How can a small helical protein grip a row of β-strands whose side chains mix greasy, polar and charged groups? It must cover the nonpolar patches while finding partners for any polar groups it buries. That is the problem posed by this site on the Clostridium DNA-directed RNA polymerase subunit RPC12/RpoP.

Target sequence: MAYLIEDCSNCGKKVSMSIAQTFWKGKVDTHASYFCKECGNLTEINWINEEPEDRILEVLREQDGLWNLQIRSQDKDRILIMKTLKDELNLGMDKIKEIIKNFDNLKLDGTKDEIEKMAYAFYKAGITAYIERIQ

Starting minibinder: MIEEIIEKILEKVKEEMKGKDEHEVPAFVTKMLFRIIYEIDDDDREELLKNYKKIFREVVKKLMEELND

In silico complex, binder last:
């Protein structure tokens, strides 16, 4: 898990907002919440099978860990990999072009749950992906 | 059914929260609730979701009280 220091939306006192992710059968949820001990305000923000704000992901990668996914592809897998990146992982073509520059040794990074989602999408397409923790 | 869900969550969370900071409690409880939501039957899921906010608040408050003792 990770955390951010925030101001309570009700009383303004500093609170520690905790951040966690869950991967379940191809879906990644992200949860951010705090309980203000000063006023009792309980706040919760959930991203259900959707990408959270960049600063939430950055904090997760810094504090909860950075993970890597690798595919050692062959030319015959090229179309299937591009389809998976576009259709299952919903990436834009500019991002896909950057990713496939090293097509023979494709590498992606993210949180553990992001990488598990990617691995799941590739396994559904019949492509073996290897994952490991970097940091 | 709500009391049973609260007790199940409290039992799992108390063991895993040993040595953890209180600021981790709300997101950890949410994570456990979504695991239960995904695993239970559709009919029970609807009832859980209708009471989700109440369950979340009660579990978080009880755990915060125990950590401050």
């Amino acid at each position: 898990m990770a955390y951010l220091i925030e101001d309570c939306s009700n009383c303004g006192k500093k609170v520690s907002m905790s951040i966690a992710q869950t991967f379940w059968k191809g879906k990644v949820d992200t949860h951010a919440s705090y309980f203000c001990k000063e006023c009792g305000n309980l706040t919760e923000i959930n991203w259900i099978n959707e990408e959270p704000e960049d600063r939430i992901l950055e904090v997760l990668r810094e504090q909860d860990g950075l993970w890597n996914l690798q595919i050692r592809s062959q030319d015959k897998d090229r179309i299937l990999i591009m389809k998976t990146l576009k259709d299952e992982l919903n990436l834009g073509m500019d991002k896909i072009k950057e990713i496939i520059k090293n097509f023979d040794n494709l590498k992606l990074d993210g949180t553990k749950d992001e990488i598990e989602k990617m691995a799941y999408a590739f396994y559904k397409a019949g492509i073996t992906a290897y994952i490991e923790r970097i940091q | 059914m709500i009391e049973e869900i609260i007790e199940k969550i409290l039992e799992k969370v108390k063991e895993e929260m040993k040595g953890k900071d209180e600021h981790e409690v709300p997101a950890f409880v949410t994570k456990m609730l979504f695991r239960i939501i995904y695993e239970i039957d559709d009919d029970d899921r609807e009832e859980l979701l209708k009471n989700y906010k109440k369950i979340f608040r009660e579990v978080v408050k009880k755990l915060m009280e125990e950590l401050n003792d």

All structures and binding outcomes here come from computer prediction, not experiment. The starting binder has no reliable modelled placement on the target. Each candidate makes replacements in the baseline, the best binder so far, and is compared with it. Residues belong to the binder unless identified as the target's.

Q: What does Phe28Trp + Tyr52Arg + Met64Phe do across helices 2 and 3?

A: It is predicted to be neutral, and the baseline stays. The model does place this candidate: Trp28 lies against target Met1, Arg52 forms a salt bridge with target Glu44, and Phe64 meets target Phe35 and Lys37. These plausible contacts bring no overall advantage.

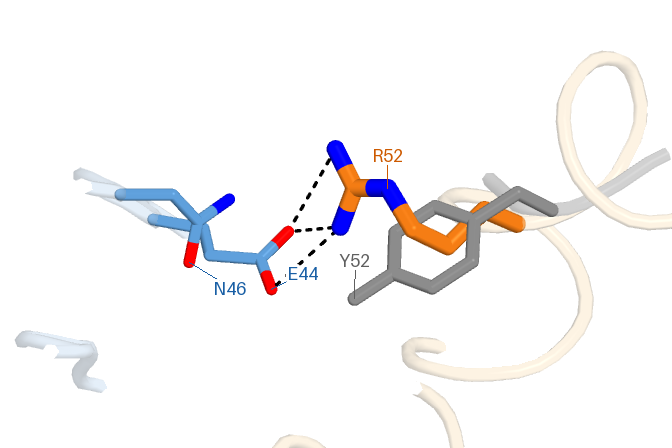
Tyr52Arg near target Glu44 and Asn46, with the old side chain gray, the new one orange and target residues blue. Here and below, any dashes link polar atoms that lie close in one sampled model; the text follows the consensus of the predictions, so the two can differ.

Q: And Tyr52Arg alone?

A: Predicted affinity rises, making this the baseline. Arg52 again pairs with target Glu44, supplying a positive charge that tyrosine lacks and probably helping to settle the binder in place. The other two replacements, taken together, apparently cancelled this benefit.

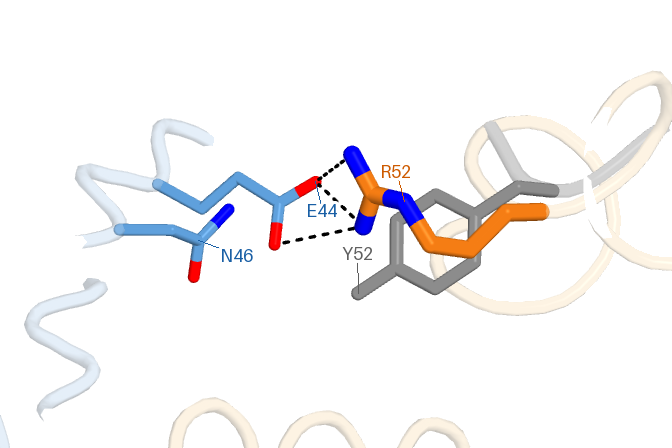
Tyr52Arg with target Glu44 and Asn46.

Q: How does Glu24Asp + Ala27Pro + Val60Ser fare in helices 2 and 3?

A: It underperforms in silico and loses its defined pose. In the baseline, Glu24 touches target Met1, Val60 meets target Phe35 and Leu42, and Ala27 makes backbone hydrogen bonds to target Ser18 and Ser33. Proline, lacking a backbone NH, is a suspect, but the three replacements are not separated.

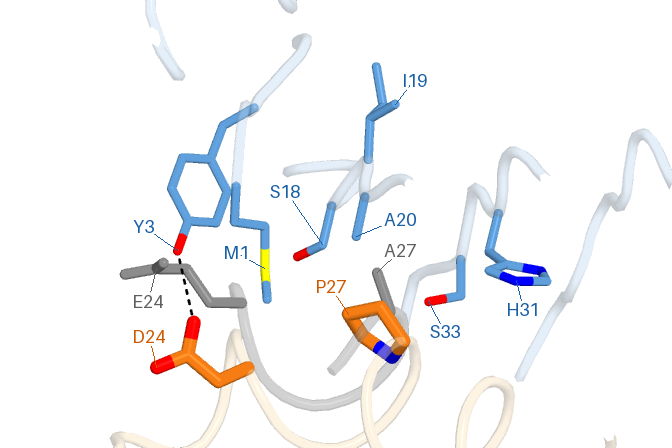
Ala27Pro and Glu24Asp near target Met1, Tyr3, Ser18 and Ser33.

Q: What about Phe34Ile, in helix 2?

A: This is predicted to be deleterious. Phe34 rests against target His31 and Ile48, whereas the isoleucine candidate cannot be placed reliably. A short, branched side chain may be unable to cover the same surface as the flat ring.

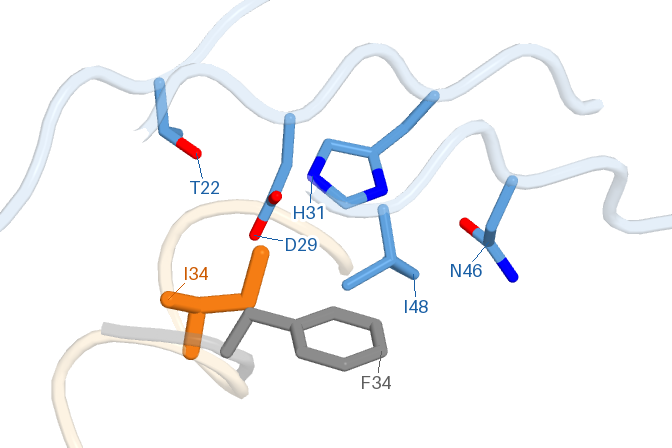
Phe34Ile with target His31, Asn46 and Ile48.

Q: What follows from Pro26Ile + Glu39Leu, also in helix 2?

A: Predicted affinity falls, and the pose becomes uncertain. Pro26 sits against target Ser33 and Tyr34, while Glu39 only grazes target Trp24. Losing proline's compact ring may matter more, though either replacement could be responsible.

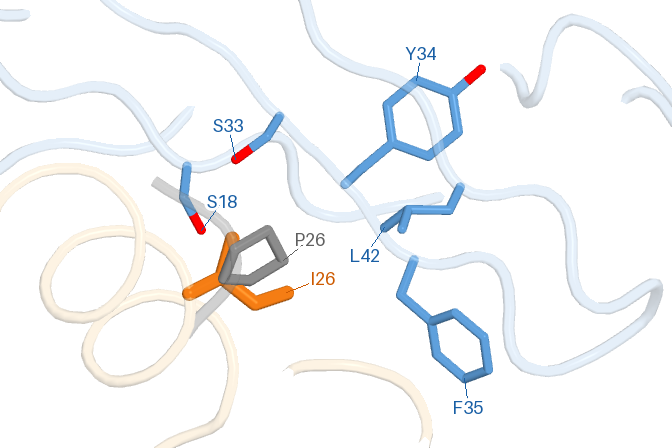
Pro26Ile near target Ser33, Tyr34 and Leu42.

Q: How does helix 2 respond to Ala27Glu?

A: The candidate underperforms in silico, with no dependable pose. Ala27 nestles against target Ser18 and Ile19, close enough to the strands for backbone hydrogen bonding. A carboxylate there would probably have to shed water without gaining a countercharge.

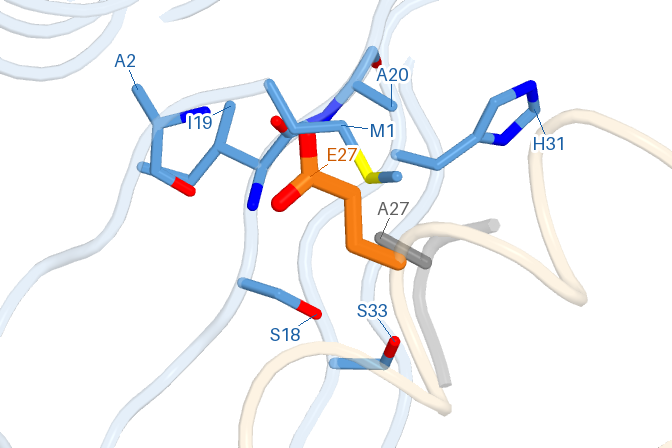
Ala27Glu laid onto the earlier design's pose, near target Ser18, Ile19 and Ser33.

Q: And Ala27Glu + Lys31His?

A: Predicted affinity falls sharply, again without a settled pose. Lys31, a helical turn beyond Ala27, hydrogen-bonds to the backbone of target Gln21 in the baseline. Since the drop exceeds that of Ala27Glu alone, histidine seems to add harm, perhaps because it lacks lysine's reach and flexibility.

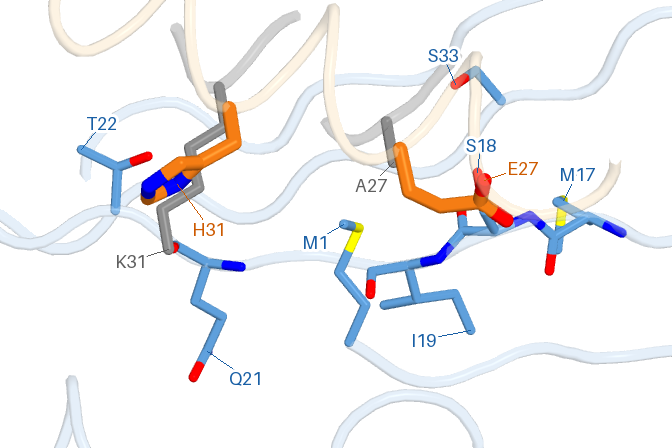
Ala27Glu and Lys31His laid onto the earlier design's pose, near target Ser18, Ile19, Gln21 and Thr22.

Q: What does Thr30Ser do in the middle of helix 2?

A: It is predicted to be strongly beneficial and becomes the baseline. Like threonine, serine touches target His31 and hydrogen-bonds to target Glu44, while Phe34 gains contact with target Asn46. Removing a methyl group may let the helix seat better, but the contacts hardly explain so large a gain.

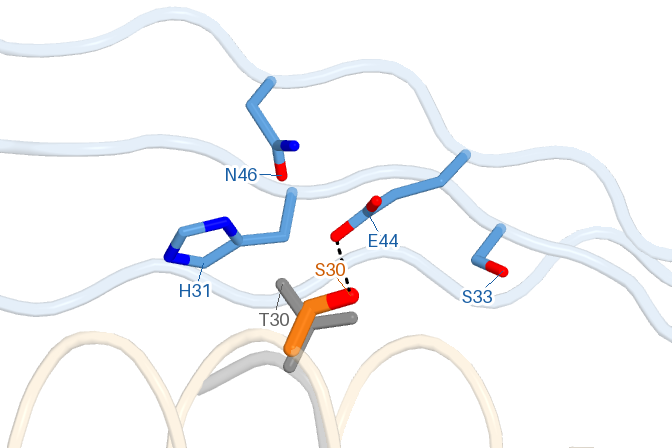
Thr30Ser with target His31, Ser33, Glu44 and Asn46.

Q: What comes of Glu24Asp + Lys31Met, both in helix 2?

A: The pair is predicted to be deleterious. Asp24 adds a hydrogen bond to target Tyr3, and Met31 trades lysine's bond to target Gln21 for packing against target Thr22 and His31. Arg35 gains a bond to target Thr22, but His23 leaves target Ser16 and Tyr38 leaves target Asp29. Those losses may outweigh the gains.

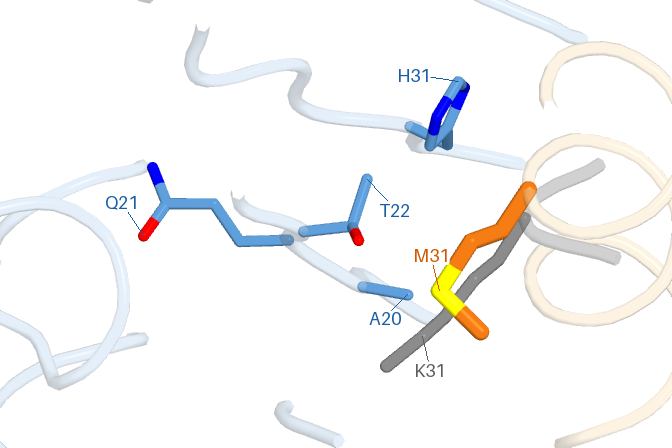
Lys31Met with target Gln21, Thr22 and His31.

Q: How does Phe28Ile + Phe34Met + Arg57Gln compare, across helices 2 and 3?

A: It underperforms in silico. Ile28 still touches target Met1, and Gln57 target Leu42. Met34 keeps target His31 and Ile48 but loses Asn46, and Lys31 loses its bond to target Gln21. The result fits a preference for a ring at 34 without isolating it.

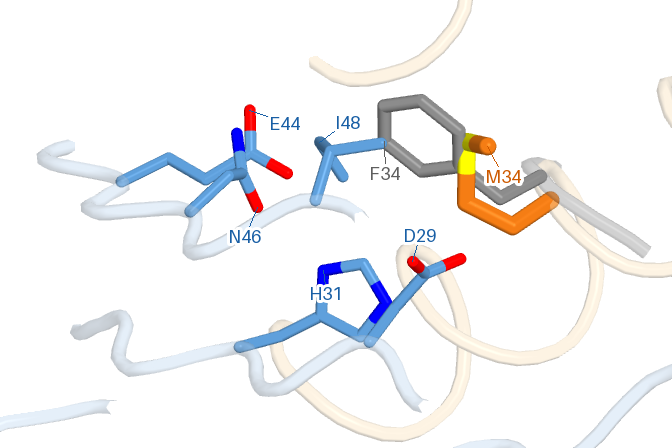
Phe34Met with target His31, Asn46 and Ile48.

Q: What does Glu24Asp do by itself?

A: Predicted affinity falls. The shorter acid keeps contact with target Met1 and adds both packing and a hydrogen bond with target Tyr3. Nothing in these contacts explains the decline, so an extra hydrogen bond is no guarantee of improvement.

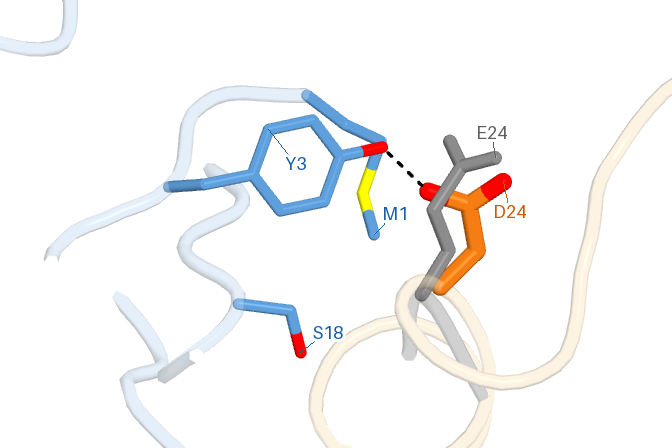
Glu24Asp with target Met1, Tyr3 and Ser18.

Q: What about Glu24Asp + Ala27Val + Val60Ser?

A: This combination outperforms in silico, and all three replacements enter the baseline. Val27 keeps alanine's contacts with target Ser18 and Ile19, extends to target Met1, Ala20, His31 and Ala32, and makes its backbone bond to target Ser33 instead of Ser18. Asp24 bonds to target Tyr3 and Ser18, while Ser60 largely withdraws from target Leu42. Fuller nonpolar packing at 27 is the likeliest explanation, although valine is not tested alone.

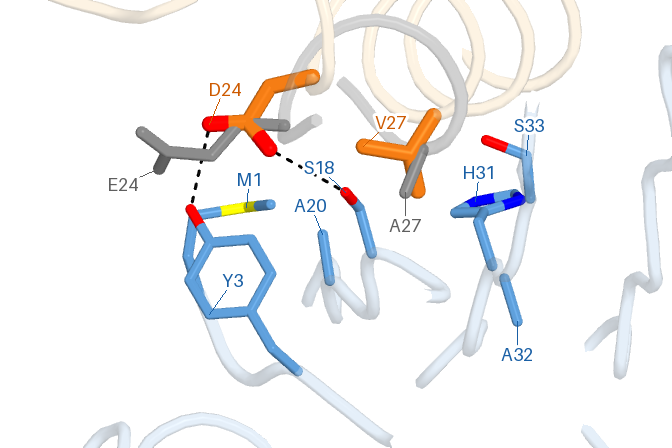
Ala27Val and Glu24Asp with target Met1, Tyr3, Ser18, Ala20, His31 and Ser33.

Q: What is the effect of Val27Leu + Arg35Ala, along helix 2?

A: It is predicted to be neutral, leaving the baseline in place. Leu27 reproduces valine's contacts, suggesting room for either hydrophobe. Ala35 gives up arginine's contact with target Trp24, as does nearby Glu39, with no evident net cost.

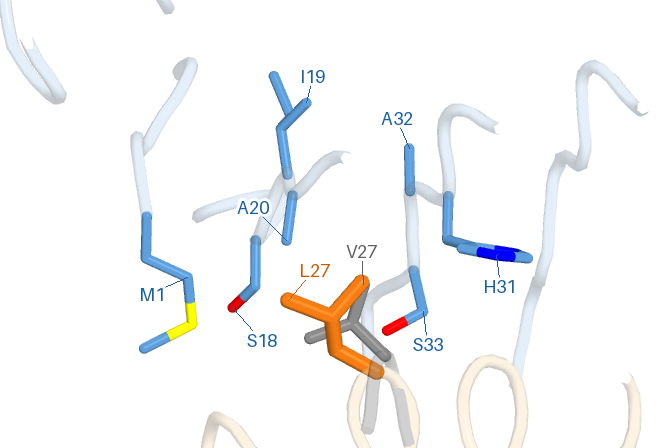
Val27Leu with target Ser18, Ile19, Ala20 and His31.

Q: How does Lys20His + Tyr38Arg fare, in a loop and helix 2 respectively?

A: Predicted affinity rises, and both are carried forward. Tyr38 lay against target Trp24 and Lys27 and hydrogen-bonded to target Asp29. Arg38 forms a salt bridge with that aspartate and bonds to the backbone of target Trp24, despite approaching the like charge of target Lys27. Glu39 also gains a bond to that tryptophan. His20 merely brushes target Met1, where lysine had no steady contact, so arginine is the probable, though unisolated, contributor.

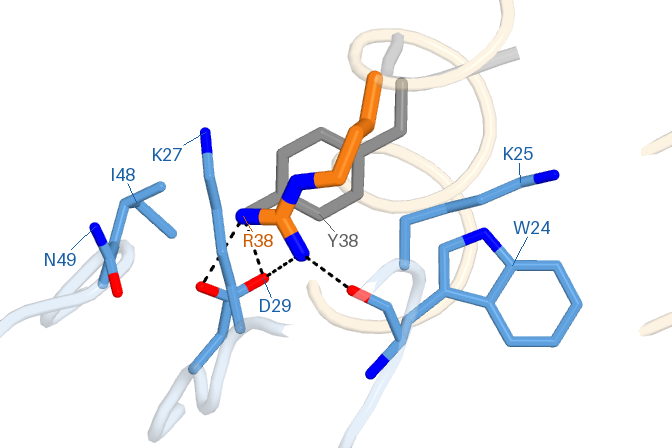
Tyr38Arg with target Trp24, Lys25, Lys27 and Asp29.

Q: What happens with Lys31Leu, in helix 2?

A: Predicted affinity is essentially unchanged, so lysine stays. In this baseline Lys31 leans on target Thr22 and His31, and leucine does likewise. The hydrocarbon part of lysine thus seems to matter more here than its charge.

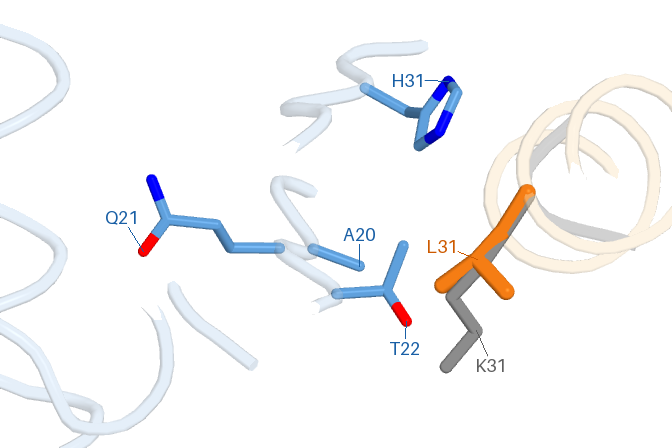
Lys31Leu with target Thr22 and His31.

Q: And Phe56Ile, in helix 3?

A: It is predicted to be deleterious. Phe56 spans target Leu42 and Glu44, but isoleucine reaches only the glutamate. Ser30 also loses its bond to target Glu44, Arg57 leaves target Leu42, and Val27 leaves target Ile19. The ring may therefore help position both helices.

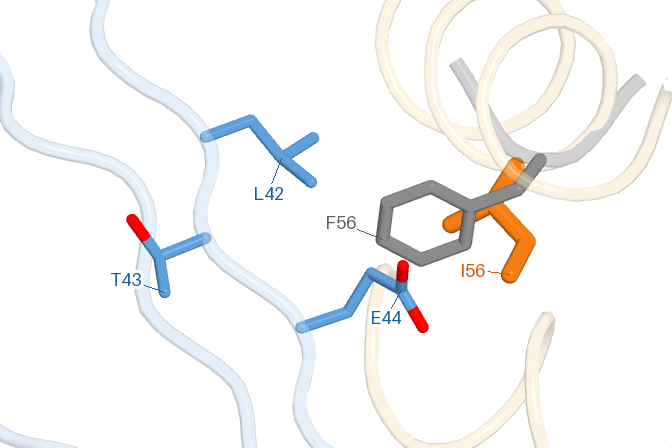
Phe56Ile with target Leu42, Thr43 and Glu44.

The best design overall is the Lys20His + Tyr38Arg candidate, which also carries Glu24Asp, Ala27Val, Thr30Ser, Tyr52Arg and Val60Ser. It has a confidently modelled interface and far outperforms the start in silico.

Final sequence: MIEEIIEKILEKVKEEMKGHDEHDVPVFVSKMLFRIIREIDDDDREELLKNRKKIFREVSKKLMEELND

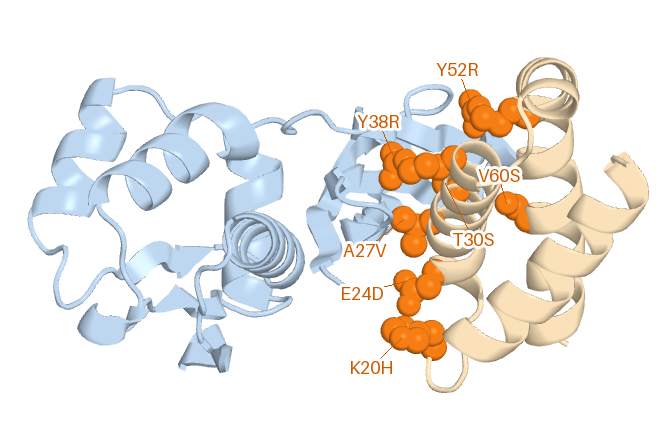
The final complex, with the target pale blue, the binder pale orange and side chains that differ from the start as orange spheres.

Q: What does this target want from a binder?

A: The predictions favor helix 2 lying closely against the strands, supported by helix 3. Position 27 suits valine or leucine, facing target Ile19, Ala20 and His31. Position 30 prefers serine's small hydroxyl side chain beside target Glu44. Phenylalanine is favored at 34, over target His31, Asn46 and Ile48, and at 56, over target Leu42. Arginine at 52 complements target Glu44, and probably does the same at 38 for target Asp29. Position 31 accepts lysine or leucine.

The predictions argue against glutamate at 27, isoleucine at 34 or 56, and aspartate at 24 as a lone replacement. Proline at 27, histidine at 31 and replacing Pro26 also look risky, though they appear only in combinations.